# Edits to an antibody Fv against a DUF2513 domain-containing protein

The starting design is an antibody Fv directed at a DUF2513 domain-containing protein from Rhodobacterales, and it has no well-defined position on that target. All structures and binding effects described here come from computation, not measurement.

Target sequence: MKRSLDLIREILIAIEDYEPERISSLQTLSPKDFSGTEAENYHHIKMLRDAGLIDLAGQPLLSGDFPISGMTMSGHDFLDAIRDQGVWDKTKNRLSKAGGWTLDLVLAVAKEELKRRLGLGLQDL

Starting design: VH: QVQLVQSGAEVKKPGASVKVSCKASGYIFNLQPSHWVRQAPGQGLEWMGRIVPAVGIAKYAPRLQDRVTMTRDTSTSTVYMELSSLRSEDTAVYYCARNIPEGAMYYWGQGTTVTVSS VL: DVVMTQSPLSLPVTLGQPASISCKSSQSVANPMGIDELHWFQQRPGQSPRRLIYKVSNRSSGVPDRFSGSGSGTDFTLKISRVEAEDVGVYYCMQDRYDPETFGQGTRLEIK

This is the structural model for those sequences.
């Protein structure tokens, strides 16, 4: 299954506002409701859990939906680096030249682009 | 304890557009789809599409996809459906409906009558 | 598109007697976990639709136990064990396994 950078970002954005104390019932992610095919969405949700970016409250339900516990601290840090569309577009462009990517590489490239926009790493003295 | 309250009835001429709103009061799940379903006079129910408010991703019925747009404003718990290039056969009651985690279309709005006449 | 075919389309019933509505899908509506994504809605005169049954046989909150759903594959049934005056309306089956989501034509239940 080919991984999609945009789908990863899409799923993390969807989970960002999850607050379990405010919810009286279980919140879920449905593989039918993201931009990929159902199979692609299912695989990406599992991959984000396995990479430690999101927490799920158990195995998929009988519907195929994933019960959510929330986003991990690493997930929040990852999303913060890629949330800005300008940073994200440049990050994807740089990664397309590499011929492949890992989540660690995505994060590293995104942090560099974010530093560039904020002026933290661009001082030429 | 969730209510879906839709905007009021509209009378439109052919070729115009209509935008119907659906505001949720009470707690709602932004990860659950919000649907639009219409019903022409004396006819059955027709699914128009759905939007997931948390991400703004919409999926449309193919027969309508060139004329329908669904959007949301999560800060006001409101979803919108806009139908362009109106025809007389678009005369219908337009319902919003919202999923809950255990199943489809549990909450329904009161319906919005749209009349397209020359 | 998945075509949902209901029968009968008109169902006059004597008060207190059972009623049965058939829904046939043009293809399987089972999700990858093997659960049929088939739901039933009631629309009373002048009202919005109301979900009665989800995933074949599960009653929604507040739905009386005289309503039951069954079926598998492509053949599904809604039953009312004893029809009451408040049951007058149109009943729709619906599938949301595949896009577009589709409804049956509706079955108009009337007290004769």
């Amino acid at each position: 299954m080919k991984r999609s950078l945009d789908l990863i970002r899409e799923i993390l954005i969807a989970i960002e506002d999850y607050e379990p104390e405010r919810i009286s019932s279980l919140q879920t992610l449905s593989p039918k409701d993201f931009s990929g095919t159902e199979a692609e969405n299912y695989h990406h949700i599992k991959m984000l859990r396995d990479a430690g970016l999101i927490d799920l409250a158990g195995q998929p339900l009988l519907s195929g939906d994933f019960p959510i516990s929330g986003m991990t601290m690493s997930g929040h840090d990852f999303l913060d680096a890629i949330r800005d569309q300008g940073v994200w577009d440049k990050t994807k462009n740089r990664l397309s030249k590499a011929g492949g990517w890992t989540l660690d590489l995505v994060l590293a490239v995104a942090k560099e682009e974010l530093k560039r926009r904020l002026g933290l790493g661009l001082q030429d003295l | 304890q969730v209510q879906l309250v839709q905007s009021g009835a509209e009378v439109k001429k052919p070729g115009a557009s209509v935008k119907v709103s659906c505001k949720a009061s009470g707690y709602i799940f932004n990860l659950q789809p919000s649907h639009w379903v219409r019903q022409a006079p004396g006819q059955g129910l027709e699914w128009m599409g759905r939007i997931v408010p948390a991400v703004g991703i919409a999926k449309y019925a193919p027969r309508l996809q060139d004329r329908v747009t669904m959007t949301r404003d999560t800060s006001t718990s409101t979803v919108y459906m806009e139908l362009s290039s109106l025809r007389s056969e678009d005369t219908a009651v337009y319902y919003c409906a919202r999923n809950i985690p255990e199943g489809a279309m549990y909450y329904w709005g009161q319906g919005t009558t749209v009349t397209v006449s020359s | 598109d998945v075509v949902m075919t209901q029968s009968p389309l008109s169902l006059p019933v004597t008060l207190g007697q059972p009623a049965s509505i058939s829904c046939k899908s043009s293809q399987s509506v089972a999700n990858p976990m093997g659960i049929d994504e088939l739901h039933w809605f009631q629309q009373r005169p002048g009202q919005s639709p109301r979900r009665l049954i989800y995933k074949v046989s599960n009653r929604s909150s507040g739905v009386p136990d005289r309503f039951s759903g069954s079926g598998s594959g492509t053949d599904f049934t809604l039953k009312i064990s004893r029809v009451e005056a408040e049951d007058v309306g149109v009943y729709y089956c619906m599938q949301d396994r595949y896009d577009p989501e589709t409804f049956g034509q509706g079955t108009r239940l009337e007290i004769k």

HC and LC mark the binder's heavy and light chains, and numbering is sequential along each chain. Each round edits the incumbent, the best design so far, and edits carry forward only when their variant replaces it.

## CDR-H1 and accompanying loops

Round 1 tests HC p.Leu31Trp, and in silico the variant's affinity declines relative to the starting design. The edit enlarges a hydrophobic side chain in CDR-H1, but neither design is placed reliably enough for contacts to explain the decline.

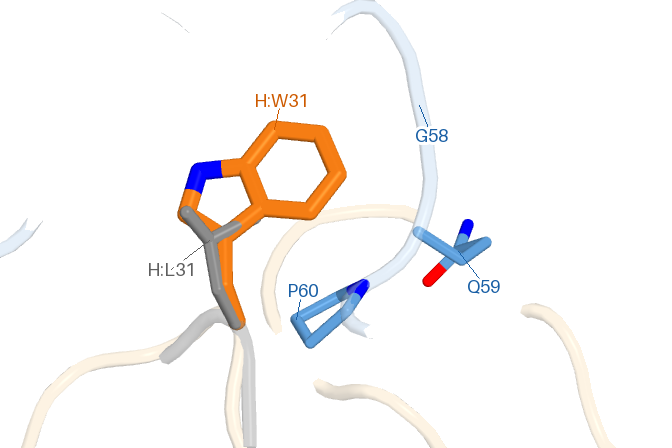
HC p.Leu31Trp, with the old binder laid onto the new pose, showing the old side chain in gray, the new one in orange and target Gly58, Gln59 and Pro60 in blue. Dashes in these pictures mark polar contacts in a single prediction; the text counts only contacts that most of the models share.

In round 2, the binder carrying HC p.Tyr27Phe + HC p.Phe29Trp + LC p.Pro32Leu shows a predicted loss of affinity against the incumbent. CDR-H1 loses a hydroxyl and gains a larger ring, while CDR-L1 gives up a rigid proline. The placement remains uncertain, and no single edit can be blamed.

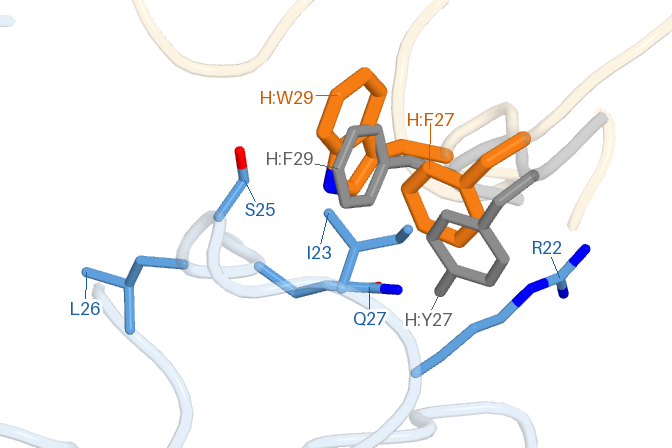
HC p.Tyr27Phe + HC p.Phe29Trp, with target Arg22, Ile23, Ser25, Leu26 and Gln27.

In round 3, HC p.Leu31Ile + HC p.Arg50His + HC p.Ala54Val is expected to make the Fv a looser binder than the incumbent. The edits add beta-branched side chains to CDR-H1 and CDR-H2 and largely remove a positive charge from the latter. Again, no dependable contacts explain the result.

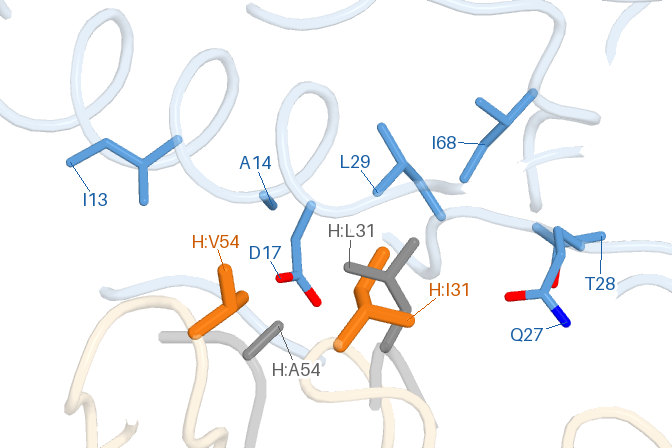
HC p.Leu31Ile + HC p.Ala54Val, with target residues including Ile13, Ala14, Asp17 and Leu29.

## The CDR-L1 loop

Carrying LC p.Glu37Phe, the modelled complex of round 4 appears far more stable than the incumbent. The Fv now takes a defined position, with LC Phe37 resting against target Ser63. A neutral ring plausibly suits this target loop better than a carboxylate, which is costly to withdraw from water. The variant becomes the incumbent.

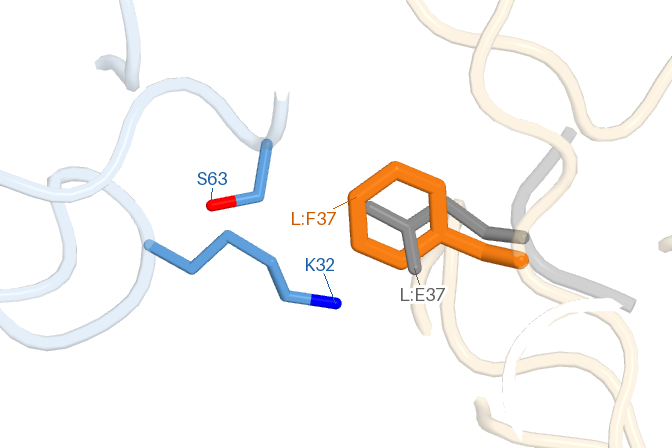
LC p.Glu37Phe, with target Lys32 and Ser63.

Under LC p.Phe37Met, in round 5, predicted affinity moves sharply downward. Without the ring against target Ser63, the placement becomes uncertain again. Methionine is also nonpolar, so removing the original charge seems insufficient, and the flat, rigid shape of phenylalanine probably matters.

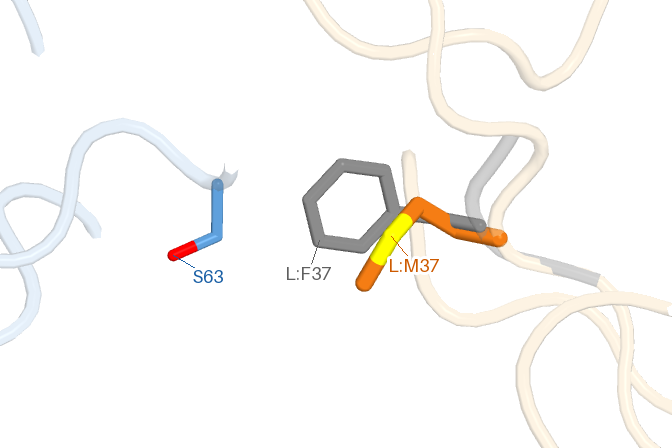
LC p.Phe37Met, with target Ser63.

Round 6 tests LC p.Met33Phe + LC p.Phe37Met, and computed affinity falls far below the incumbent's. Beforehand, LC Met33 lies against target Leu62 and LC Phe37 against target Ser63; afterwards, no clear binding mode remains. Because LC p.Phe37Met is very damaging alone, the effect of its companion is unknown.

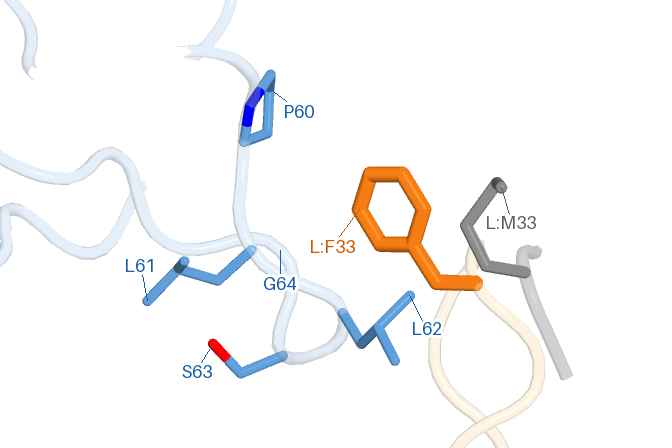
LC p.Met33Phe, with the target segment from Pro60 to Gly64.

## Across the heavy- and light-chain loops

In round 7, the binder carrying HC p.Val52Phe shows a large predicted loss of affinity compared with the incumbent. HC Val52, in CDR-H2, contacts target Asp33, whereas the variant cannot be placed with confidence. The ring may be hard to accommodate in this particular background, though the contacts do not establish why.

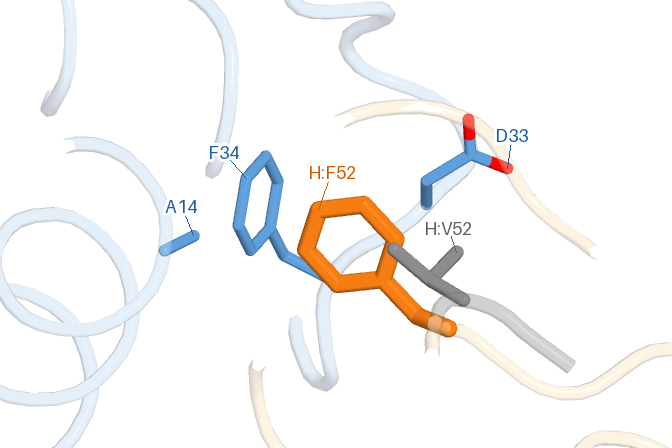
HC p.Val52Phe, with target Ala14, Asp33 and Phe34.

In round 8, HC p.Gln32Phe + LC p.Arg97Gly is predicted to make the Fv a much looser binder. In the incumbent, HC Gln32 of CDR-H1 only grazes target Gln27 and Thr28, while LC Arg97 of CDR-L3 forms a salt bridge with target Glu38. The variant has no settled position. Added bulk, the missing charge pair or a more flexible loop could each contribute.

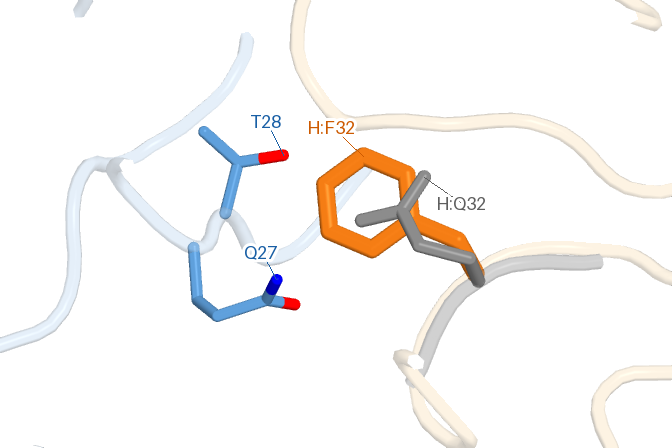
HC p.Gln32Phe laid onto the earlier design's pose, with target Gln27 and Thr28.

Carrying HC p.Val55Asp + HC p.Pro101Glu, the modelled complex of round 9 appears far less stable than the incumbent. HC Val55 of CDR-H2 normally sits against the target helix at Glu10, Ile13 and Ala14, and HC Pro101 of CDR-H3 meets target Gln27. The variant's orientation is unresolved. Aspartate may be repelled by target Glu10, but losing the proline could matter as much.

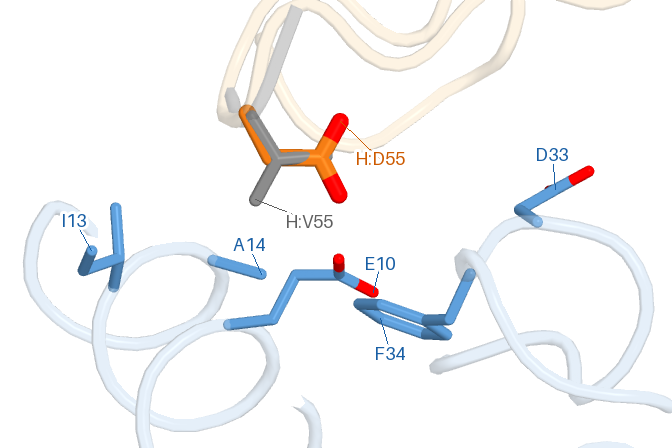
HC p.Val55Asp laid onto the earlier design's pose, with target residues including Glu10, Ile13 and Ala14.

Under LC p.Met33Asp, in round 10, computed affinity drops steeply. The CDR-L1 methionine covers target Leu62, and with aspartate the Fv no longer docks convincingly. A short, charged side chain is probably a poor partner for that leucine.

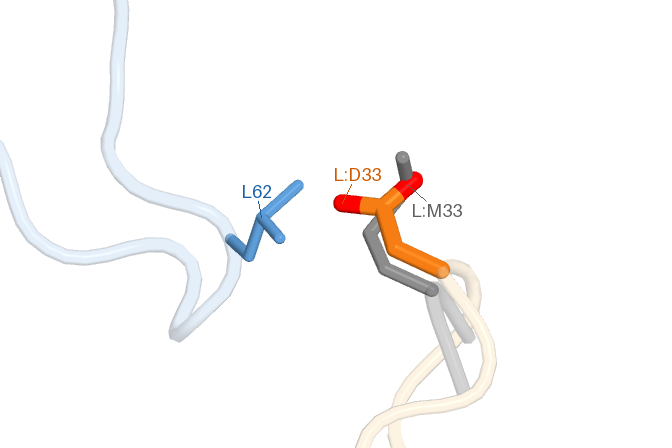
LC p.Met33Asp, with target Leu62.

Round 11 tests HC p.Phe29Ser + LC p.Phe37Met, and in silico affinity declines greatly relative to the incumbent. The edits remove a CDR-H1 ring from target Ile23 and Gln27 and a CDR-L1 ring from target Ser63, leaving the placement uncertain. The LC edit causes a large loss alone, so this round says little about HC Phe29.

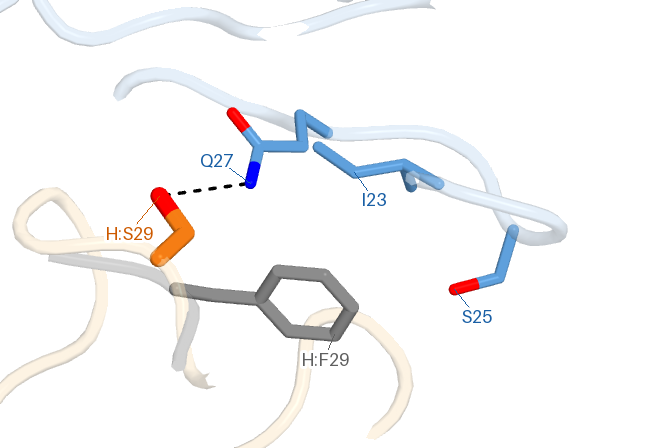
HC p.Phe29Ser, with target Ile23, Ser25 and Gln27.

## CDR-H2 and accompanying loops

In round 12, the binder carrying HC p.Val55Phe + LC p.Ile35Met shows a predicted loss of affinity against the incumbent. HC Phe55 keeps the valine's contact with target Glu10 but not those with Ile13 and Ala14. In CDR-L1, LC Met35 retains target Leu62 and adds Ser63. Elsewhere, HC Ile57 leaves target Phe34, and LC Asp99 loses its salt bridge with target Lys32. The ring may unseat CDR-H2, although neither edit is isolated.

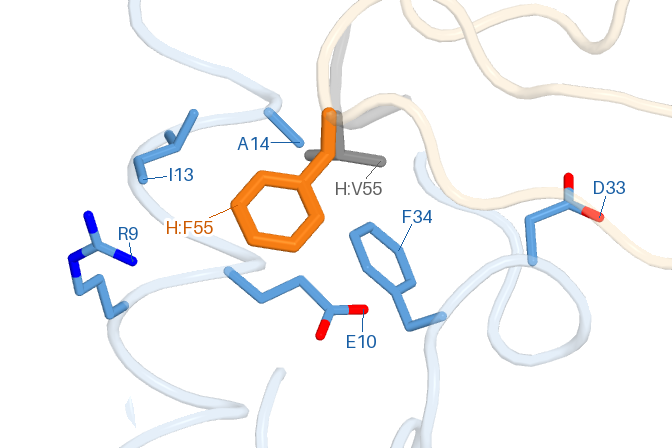
HC p.Val55Phe, with target residues including Glu10, Ile13, Ala14 and Phe34.

In round 13, HC p.Val52Phe + LC p.Ile35Met is expected to make the Fv a tighter binder, and the variant becomes the incumbent. Where valine meets only target Asp33, HC Phe52 also reaches the nonpolar target residues Ala14, Leu29 and Phe34. LC Met35 again spans target Leu62 and Ser63. HC Gln32 gains a hydrogen bond to target Thr28, although the bridge between LC Asp99 and target Lys32 is lost.

The same phenylalanine fares badly alone in round 7, so its value depends on the LC edit. One possibility is that the flexible methionine lets the Fv settle in a way that accommodates the ring.

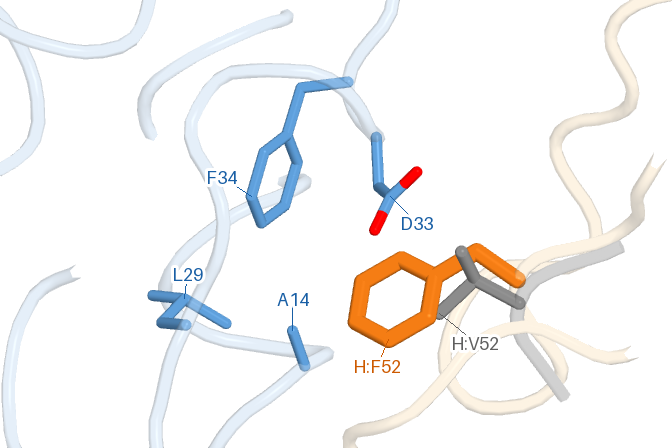
HC p.Val52Phe, with target Ala14, Leu29, Asp33 and Phe34.

Carrying HC p.Ala54Val + HC p.Lys59Asp, the modelled complex of round 14 appears far less stable than the new incumbent. Before the edits, HC Ala54 touches target Ala14, and HC Lys59 hydrogen-bonds to the backbone of target Lys32 and Phe34. Afterwards, no reliable arrangement emerges. Aspartate cannot donate those bonds, and valine may crowd the helix, but their shares are unresolved.

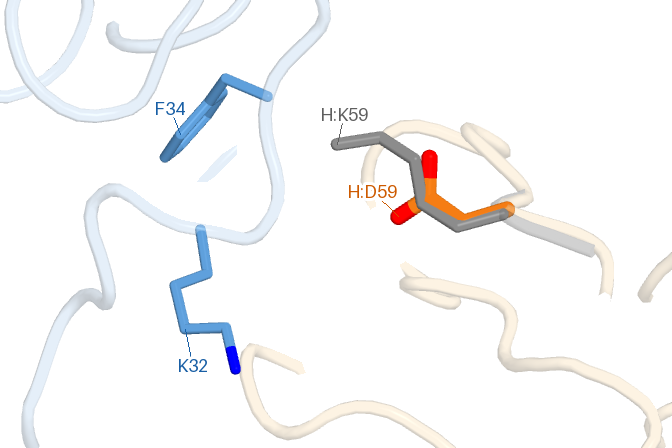
HC p.Lys59Asp laid onto the earlier design's pose, with target Lys32 and Phe34.

Under HC p.Tyr27Ile + HC p.Leu31Met + HC p.Lys59Asp, in round 15, predicted affinity moves downward. HC Tyr27's contacts with target Arg22 and Ile23 disappear, as do the lysine's backbone bonds, and neither replacement engages steadily. HC Met31 keeps target Tyr18 but gives up Ala14 and Leu29.

The Fv also shifts, breaking hydrogen bonds from HC Gln32 to target Thr28 and from HC Arg50 to the backbone of target Lys32. New contacts, including HC Phe52 with target Ser35 and HC Ala54 with target Ile13, apparently do not compensate.

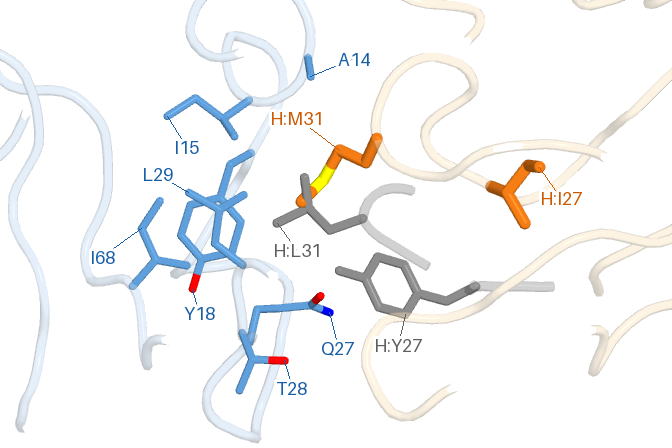
HC p.Tyr27Ile + HC p.Leu31Met, with target residues including Ala14, Tyr18, Gln27 and Leu29.

Round 16 tests HC p.Lys59Tyr, and computed affinity falls far below the incumbent's. The lysine that bonds to the backbone of target Lys32 and Phe34 is gone, and so is the defined placement. Together with the aspartate variants, this single edit suggests that a long, flexible, positive donor suits those backbone carbonyls.

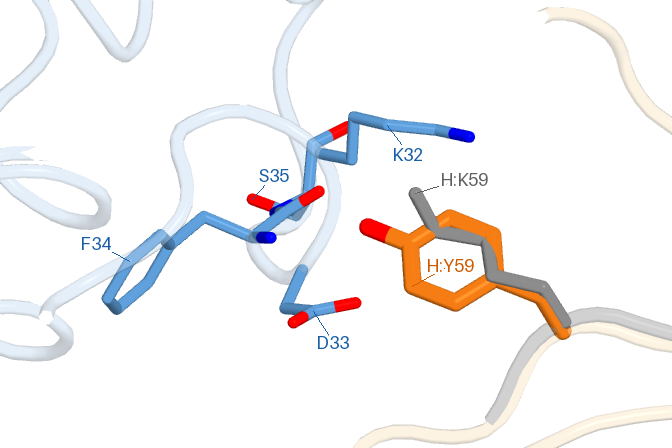
HC p.Lys59Tyr laid onto the earlier design's pose, with target Lys32, Asp33, Phe34 and Ser35.

## CDR-L3 and CDR-H1

In round 17, the binder carrying HC p.Phe29Thr + LC p.Asp96Arg + LC p.Arg97Glu shows a predicted gain in affinity and replaces the incumbent. LC Arg97's salt bridge with target Glu38 gives way to one between LC Glu97 and target Lys32, though the glutamate lies near the like charge of target Glu38. LC Glu97 also makes a backbone hydrogen bond to target Lys32, a role previously held by LC Asp96, while LC Arg96 only brushes that lysine.

HC Thr29 lacks the phenylalanine's contact with target Gln27, and HC Val55 loses target Ile13. In CDR-H3, HC Pro101 moves from target Gln27 to Leu26, and HC Glu102 gains contact with target Leu61 and a hydrogen bond to target Ser63. The new charge pairing and CDR-H3 contacts may outweigh the losses, but no edit can be credited individually.

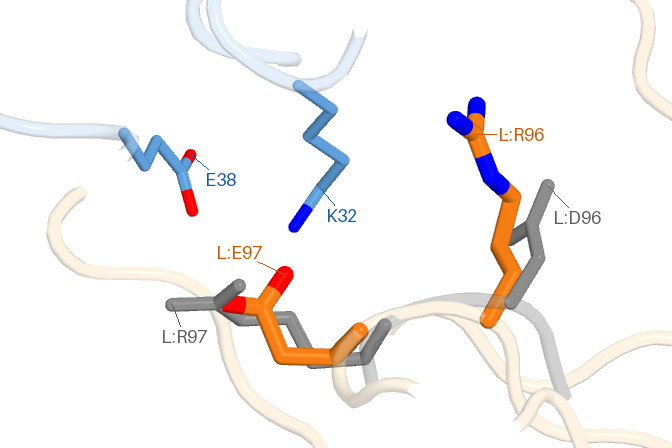
LC p.Asp96Arg + LC p.Arg97Glu, with target Lys32 and Glu38.

## The whole interface

The round 17 variant is the best overall, with a confidently modelled interface and predicted binding far stronger than at the start. It carries HC p.Phe29Thr + HC p.Val52Phe + LC p.Ile35Met + LC p.Glu37Phe + LC p.Asp96Arg + LC p.Arg97Glu.

Final design: VH: QVQLVQSGAEVKKPGASVKVSCKASGYITNLQPSHWVRQAPGQGLEWMGRIFPAVGIAKYAPRLQDRVTMTRDTSTSTVYMELSSLRSEDTAVYYCARNIPEGAMYYWGQGTTVTVSS VL: DVVMTQSPLSLPVTLGQPASISCKSSQSVANPMGMDFLHWFQQRPGQSPRRLIYKVSNRSSGVPDRFSGSGSGTDFTLKISRVEAEDVGVYYCMQREYDPETFGQGTRLEIK

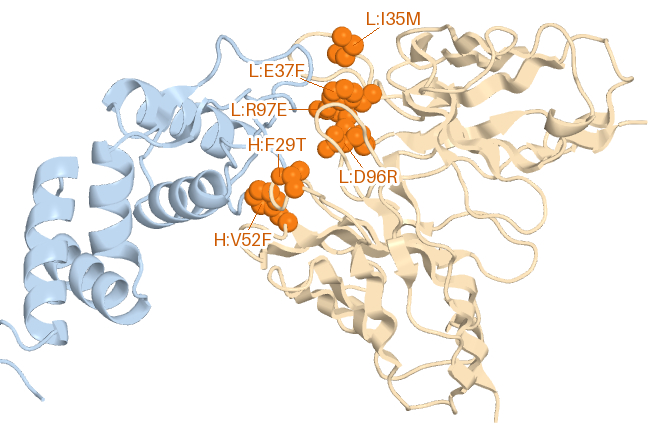
The whole final complex, with the target in pale blue, the binder in pale orange and side chains that differ from the start as orange spheres.

At the target loop bearing Leu62 and Ser63, the predictions favor nonpolar cover from CDR-L1: the aromatic LC Phe37 beside the serine, and LC Met33 and LC Met35 on the leucine. Between target Ala14 and Phe34 they favor HC Phe52, provided LC Met35 accompanies it. The compact HC Ala54 and HC Val55 remain against the helix, along with HC Leu31.

The target stretch from Lys32 to Phe34 calls for polar partners. HC Lys59 and HC Arg50 donate hydrogen bonds to its backbone, HC Arg50 pairs with target Asp33, and LC Glu97 pairs with target Lys32, although that glutamate is supported only as part of a combined edit. HC Tyr27, HC Gln32 and LC Asn31 add hydrogen bonds to target Glu19, Thr28 and the Leu62–Ser63 backbone, respectively.

The predictions most clearly disfavor glutamate or methionine at LC position 37, aspartate at LC position 33, tyrosine at HC position 59, and HC Phe52 without its LC partner. Tryptophan at HC position 31 is disfavored in the starting background. Aspartate at HC position 59, and aspartate or phenylalanine at HC position 55, also look unfavorable, on the weaker evidence of combined edits.